Interviewer: How does a nanobody hold a site where small nonpolar side chains lie among exposed backbone, polar groups and charges? The target is the iron-sulfur cluster-binding subunit of bacterial menaquinone reductase.

Target sequence: MVRWAMAIDLEKCSGCQACVVACAAENNVPLGSPQEATMGRLIRWLQMLPRIEGEYPHVRAEVIPMMCFQCERPPCTYVCPVAATYKNPQGIVAQIYWRCIGCRYCVNACPFTLKWFNWFQPRWPATMAEATNPDVSLRDKGVTEKCTFCHHRLQQAKDRTRAEGRPLRPEDYRPACVEACPQGALVFGDLDDPESPVARLARSPRAFRFLEELGTQPKVYFLAATPEA

Starting nanobody: EVQLVESGGGLVQPGGSLTLSCAASGFTSSYYTGAWYRQAPGKKRELVAGIGSNGQTYYADSVKGRFTISRDNAKNSVYLQMNSLRAEDTAVYYCAALIYDPELGGNQLYWGQGTLVTVSS

Folding the sequences together gives this model.
Amino acid sequence: MVRWAMAIDLEKCSGCQACVVACAAENNVPLGSPQEATMGRLIRWLQMLPRIEGEYPHVRAEVIPMMCFQCERPPCTYVCPVAATYKNPQGIVAQIYWRCIGCRYCVNACPFTLKWFNWFQPRWPATMAEATNPDVSLRDKGVTEKCTFCHHRLQQAKDRTRAEGRPLRPEDYRPACVEACPQGALVFGDLDDPESPVARLARSPRAFRFLEELGTQPKVYFLAATPEA
Amino acid sequence: EVQLVESGGGLVQPGGSLTLSCAASGFTSSYYTGAWYRQAPGKKRELVAGIGSNGQTYYADSVKGRFTISRDNAKNSVYLQMNSLRAEDTAVYYCAALIYDPELGGNQLYWGQGTLVTVSS
């Protein structure tokens, strides 16, 4: 059984934002509005968070790609009264949008603030009305959403391999952000396979996870960049 | 307000070339990430190529070596040079750009209207 995880090598990441574009295109992330922005309510499944270290004139600035960490002990699932947010057998924290009652308990429970709520009717660019990705359900006002490791791609891989009469393999399923990264900074795979690239990176001395002390056990690992010499 | 307008699509024979252009307007920053996507009838929209704010380029495997993405920051334009075109390259090509929007206080993804490329003998 595969246990899906991601490793992000911050030394390889150039900050080009290809992953942000790919995530928004794949998952139909809605267009923001000024009203949403002034309320701090913009929906951002994958975003680049800036980090500035050092003191002028010797400063280092970097950007960190951030998306839902797909925790092993996800607080968002524990607080959902209707199981609209749930963890599947492969450890992906997924969403069933039609079950969502809009209570936002899951949004408040995420210690990483990586879950979003549709306070307003979501919008997509008018020039793309027919070009939204049909593999990903559009969300309505009053529904929560977040990165799911592109769960729809896992379902498609399961369907394809079943039709072919073969077992699912790690290479059958990759999130859009991983596909789009030109530097290979985003690595995805089976954490339980010690020979997998993601498992090797997770064991690196450079590897860390945000807020590990909270016990959510995130499945997105970050590899710290080498300090300037 | 922010608008992306594609141009350069058309009918071309196999082995031919086209250049697609995406002109962006309605913003003042030269820092953005551009990309081209395409969608053939009955197929999913797919990434073709992208160019980051730092000038770094990336390509789908199906187009590497045949397509070249570039940008002209003075004109706020992104270009896709398509060489050695094949029938399977027939699709509507969409420009996408992640552009800083000062009213939103952050980056926002914008899309163009699409331009049709037909490769047929």

Designer: It has to cover nonpolar surface while finding partners for the polar groups it buries. All structures here are modelled, and the effects on binding come from scoring them, not from measurement. Numbering is sequential along each chain, with no antibody scheme.

Interviewer: Each candidate is compared with the baseline, the best design so far. What about L104Q in the binder's CDR3?

Designer: L104 lies against target S33, P34, A37 and L42. The replacement is predicted to be deleterious. No reliable binding pose emerges, but a polar amide probably suits this largely nonpolar patch less well.

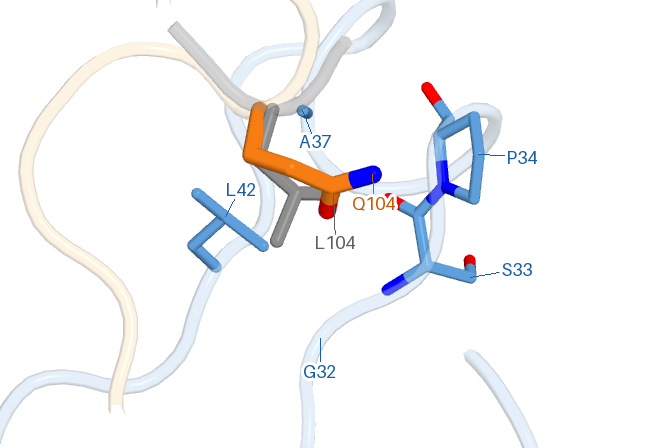
L104Q beside target G32, S33, P34, A37 and L42, with the old side chain gray, the new one orange and target residues blue. Dashes in these pictures mark polar contacts in a single prediction; only those that persist from model to model count as bonds in the text.

Interviewer: And L104T?

Designer: It replaces the same leucine on the same patch, and is inferior by the score. The pose is uncertain; threonine may be too short and polar to cover that surface.

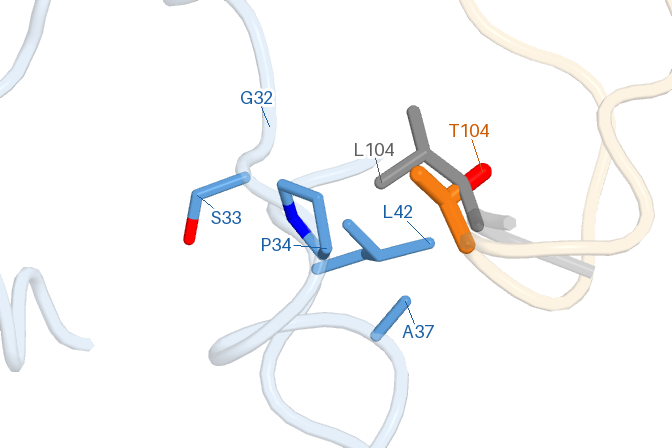
L104T with target S33, P34, A37 and L42.

Interviewer: What does Q56H do in CDR2?

Designer: Q56 hydrogen-bonds to target S14 and Q183 and rests against P182 and Q183. Histidine is predicted to weaken binding greatly. Its contacts are unresolved, though a rigid ring may be unable to reach where the flexible amide does.

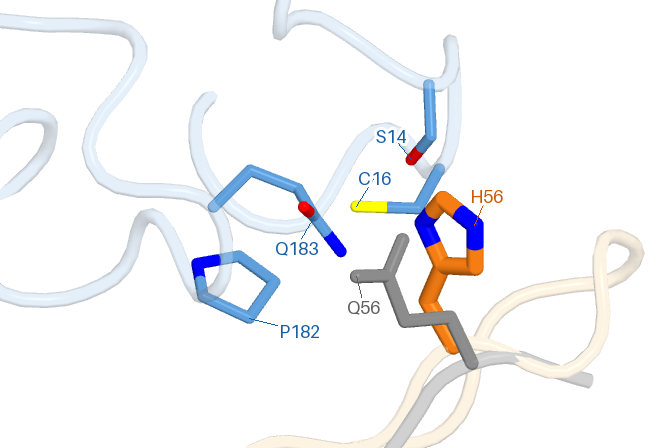
Q56H laid onto the baseline pose, near target S14, C16, P182 and Q183.

Interviewer: Suppose G106Y and L109V come together in CDR3.

Designer: G106 only grazes target R44, while L109 sits on the helical target residues V21 and A24. This candidate is far inferior by the score and cannot be placed with confidence. Added bulk at 106 or lost reach at 109 could each be responsible.

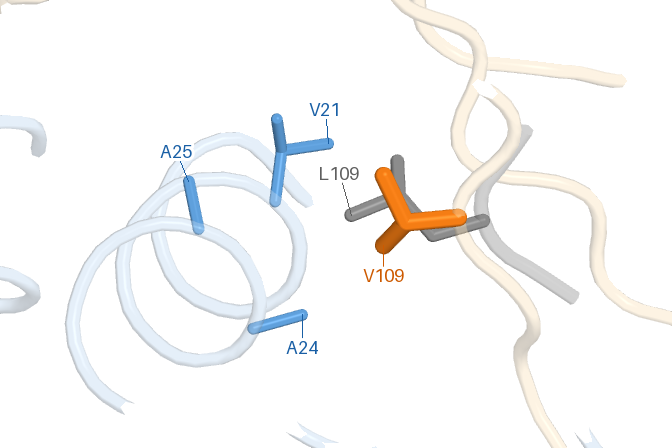
L109V laid onto the baseline pose, near target V21, A24 and A25.

Interviewer: How about L109N alone?

Designer: Again the leucine on target V21 and A24 is replaced, and the change is predicted to be strongly deleterious. There is no dependable pose, but asparagine would bring an amide to side chains that cannot hydrogen-bond with it.

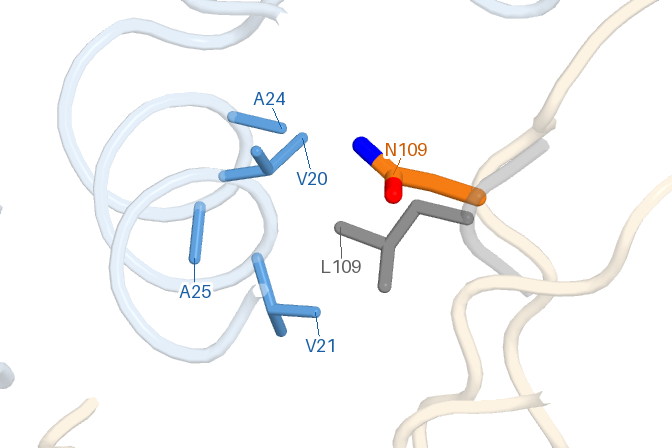
L109N with target V20, V21, A24 and A25.

Interviewer: And next door, Q108Y?

Designer: Q108 leans on target L31 and hydrogen-bonds to the backbone of G32. By the score, tyrosine is much inferior. With the pose unsettled, I can only suggest that its ring cannot reproduce that combination of packing and hydrogen bonding.

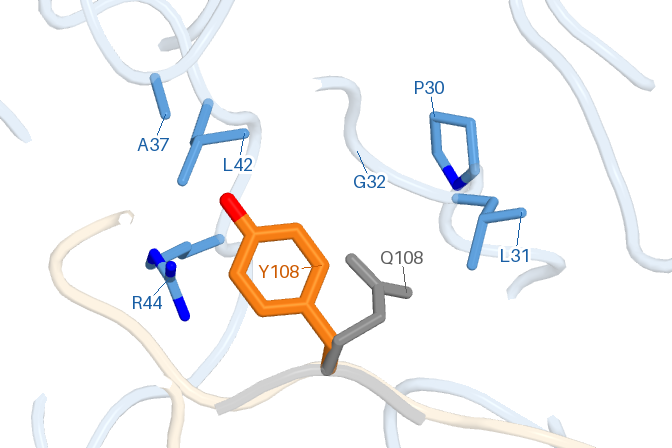
Q108Y laid onto the baseline pose, near target residues including L31 and G32.

Interviewer: What happens with N54S plus L109I?

Designer: N54 in CDR2 hydrogen-bonds to target S14, and L109 covers target V21 and A24. The pair is predicted to weaken binding, and yields no trustworthy pose. Serine may fall short of its partner, or isoleucine's earlier branch may fit the helix poorly; the effects cannot be separated.

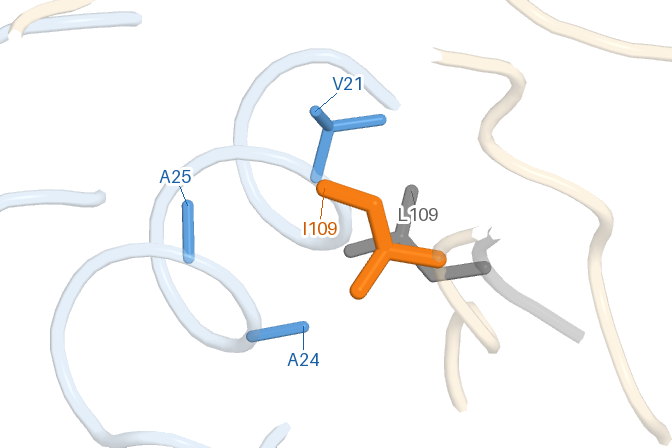
L109I laid onto the baseline pose, near target V21, A24 and A25.

Interviewer: And T57P with N107Y?

Designer: T57 in CDR2 hardly meets target P182. N107 in CDR3 hydrogen-bonds to target Q17 and, through its own backbone, to R44. This candidate is superior by the score and becomes the baseline. Y107 rests against target Q17 in place of those bonds, while P57 stays marginal.

Elsewhere, binder K44, Q108 and L109 gain packing on target P134, G32 and A25, respectively, and K44 is no longer near the like-charged target R153. Binder Y37 loses target V21, and Q56 loses its bond to target S14. The ring's packing or a loop stiffened by proline might help, but neither earns the credit alone.

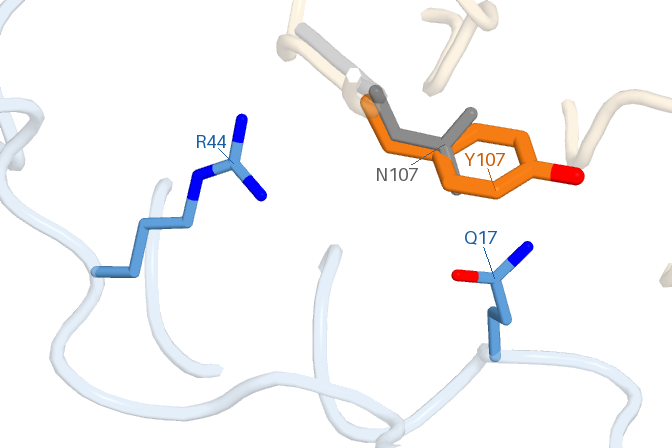
N107Y with target Q17 and R44.

Interviewer: From there, what does G106T do?

Designer: The glycine only brushes target R44. Threonine is predicted to be beneficial and is carried forward. It makes just glancing contact with target L42 and R44, while binder S53 gains packing on target C16. The local contacts do not really explain the gain.

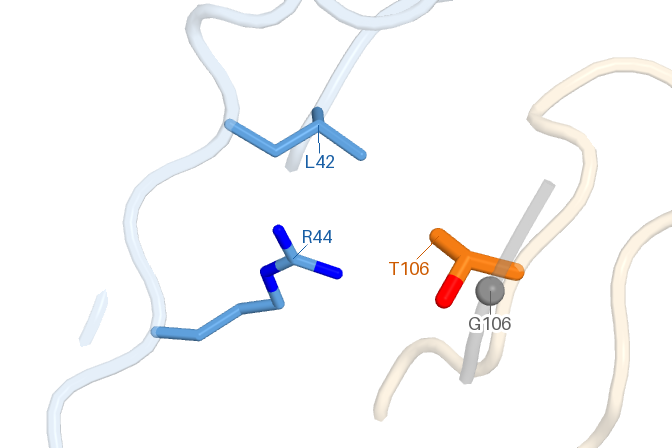
G106T with target L42 and R44.

Interviewer: How does L104H fare?

Designer: In this baseline, L104 covers target G32, S33, P34 and A37. Histidine is predicted to weaken binding sharply. No pose is convincing, but its polar ring may be a poor match for the proline and alanine.

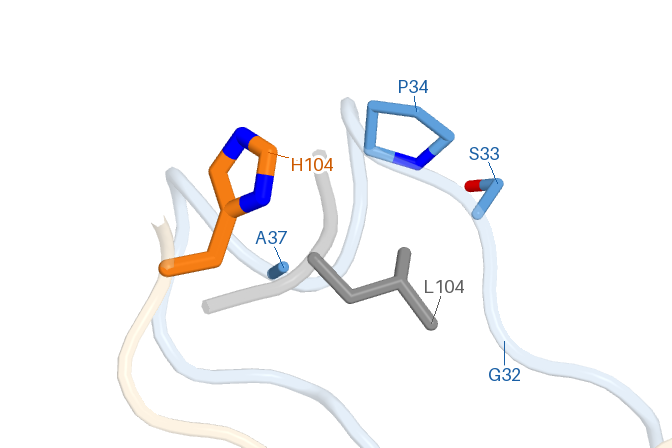
L104H laid onto the baseline pose, near target G32, S33, P34 and A37.

Interviewer: What about Q56N with P57T?

Designer: Q56 lies on target P182 and hydrogen-bonds to Q183, while P57 skims target P182. The candidate is far inferior by the score. N56 scarcely reaches target S14, P182 or Q183, and T57 remains peripheral. Shortening the amide side chain by one carbon plausibly costs those contacts, though losing proline may also matter.

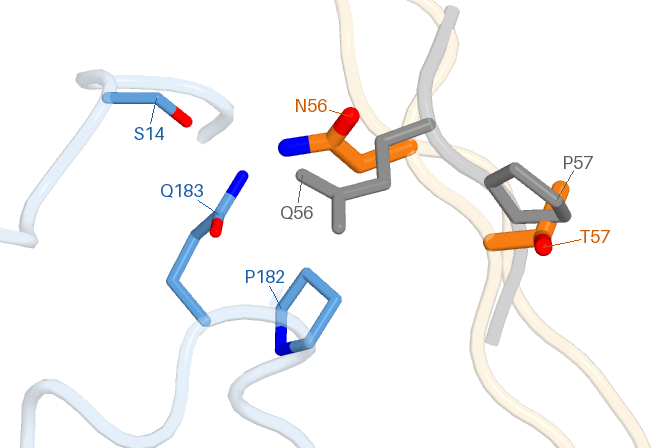
Q56N and P57T with target S14, P182 and Q183.

Interviewer: And L104H combined with Y107N?

Designer: L104 covers the patch around target P34, and Y107 now touches target Q17 only lightly. The combination is predicted to be highly deleterious, with no reliable pose. Histidine alone already carries a large penalty, so this says little about position 107.

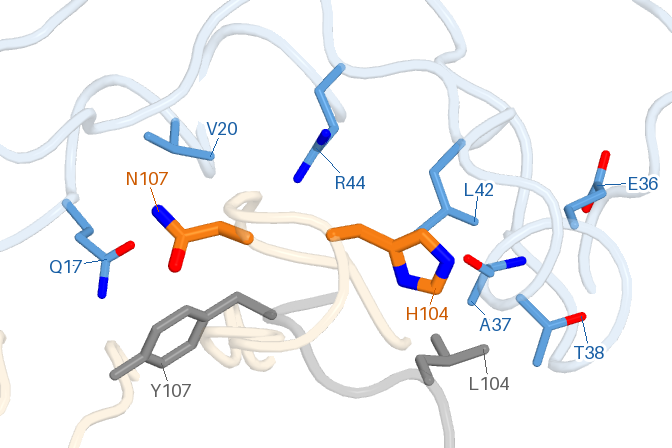
L104H and Y107N laid onto the baseline pose, near target residues including Q17, A37, L42 and R44.

Interviewer: Over in CDR1, what of T33E?

Designer: T33 hydrogen-bonds to the backbone of target C16 and contacts Q17 and V21. Glutamate is predicted to weaken binding greatly. It bonds instead to the backbone of target A18 and lies against A18 and V21, while binder S53 loses its hydrogen bonds and packing with target C16. A longer, charged side chain is probably costly to bury here.

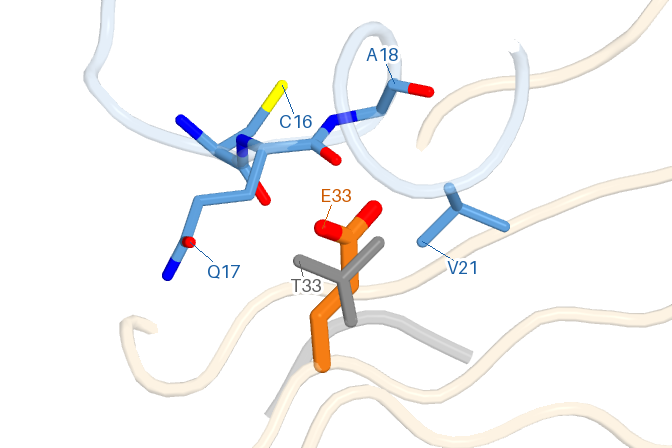
T33E with target C16, Q17, A18 and V21.

Interviewer: And Y58F in CDR2?

Designer: Y58 sits against target A18, A180 and P182. Phenylalanine is predicted to strengthen binding greatly, and joins the baseline. The ring keeps target A18 and P182. Binder Y37 regains target V21, N54 bonds to the backbone of target S14, and Q56 meets target C16, although binder S53 loses its contacts there. Only a hydroxyl is removed, so I infer that it sits unfavorably among these nonpolar side chains.

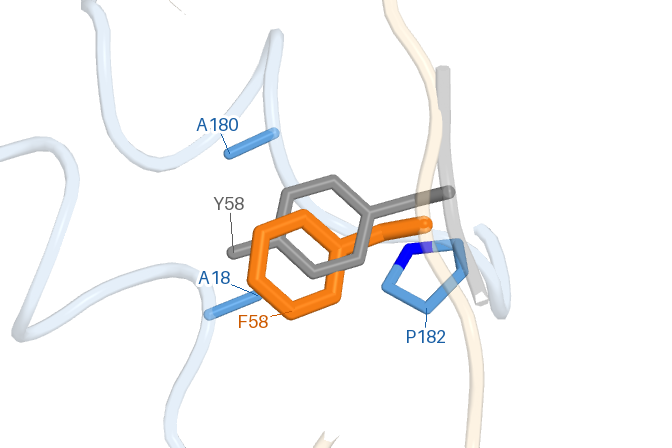
Y58F with target A18, A180 and P182.

Interviewer: What does L109M do?

Designer: L109 now spans target V21, A24 and A25. By the score, methionine is far inferior. It keeps only V21, even though binder T33 gains packing on target Q17 and N54 a hydrogen bond to target S14. Being nonpolar seems insufficient; leucine's forked end probably covers this helix better.

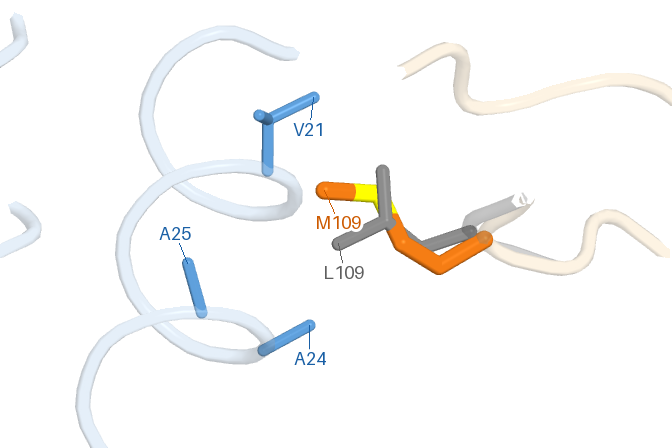
L109M with target V21, A24 and A25.

Interviewer: Suppose L98D accompanies L104E.

Designer: L98 in CDR3 contacts target Q17, V20 and V21, and L104 covers target G32, S33, P34, A37 and L42. The pair is predicted to be severely deleterious, and its pose is uncertain. Burying carboxylates against mostly nonpolar surface is the likely cost, but I cannot divide it between them.

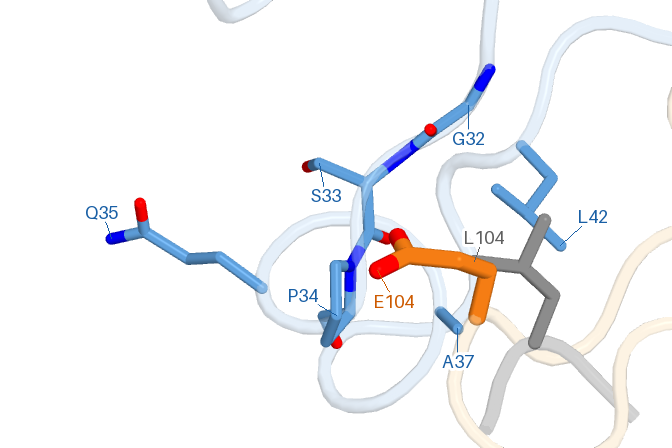
L104E laid onto the baseline pose, near target residues including S33, P34, A37 and L42.

Interviewer: And L104Y?

Designer: The leucine starts on that same stretch, from target G32 to L42. Tyrosine is predicted to be neutral, so the baseline keeps leucine. Y104 preserves the packing and adds a hydrogen bond to the backbone of target G32, while binder T106 and Y110 gain contact with target L42 and L31, respectively. Its broad ring apparently supplies enough nonpolar surface, though the extra contacts bring no clear advantage.

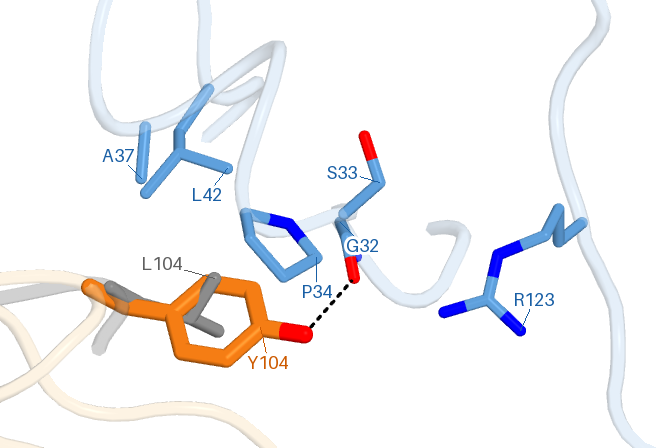
L104Y with target G32, S33, P34, A37, L42 and R123.

Interviewer: Which design stands highest overall?

Designer: The one carrying T57P, Y58F, G106T and N107Y. It is far superior to the start by the score, and its interface is predicted with confidence.

Final nanobody: EVQLVESGGGLVQPGGSLTLSCAASGFTSSYYTGAWYRQAPGKKRELVAGIGSNGQPFYADSVKGRFTISRDNAKNSVYLQMNSLRAEDTAVYYCAALIYDPELGTYQLYWGQGTLVTVSS

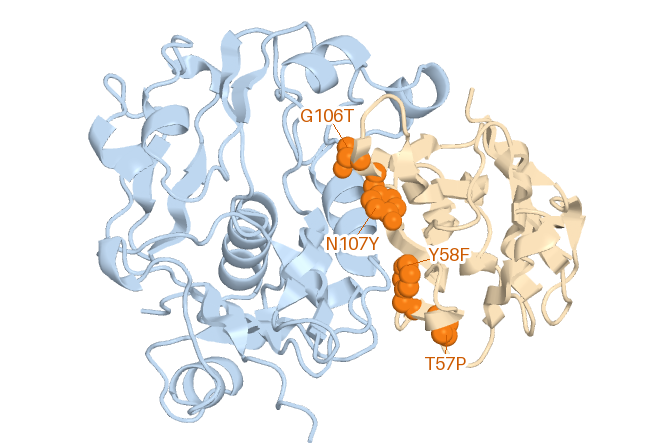
The whole final complex, with the target pale blue, the binder pale orange and side chains that differ from the start as orange spheres.

Interviewer: So what does this target want from a binder?

Designer: The predictions favor well-shaped nonpolar side chains: leucine at binder 109 on target V21, A24 and A25, leucine or tyrosine at 104 around target P34, and phenylalanine at 58 against target A18 and P182. Binder L98 covers target V20 and V21, though it is never varied alone.

Around these, they favor a small threonine at binder 33, bonded to the backbone of target C16, and glutamines at 56 and 108, reaching target Q183 and G32. Threonine is preferred to glycine at 106, and P57 and Y107 are supported as a pair. The binder's framework also takes part in the model, although no candidate tests it: Y37 and W111 meet target A25, R45 bonds to target backbone, and K44 forms salt bridges with target E26 and D135.

The predictions argue against glutamine, threonine or histidine at binder 104, asparagine or even methionine at 109, histidine at 56, tyrosine at 108, and acidic side chains facing the target's nonpolar patches.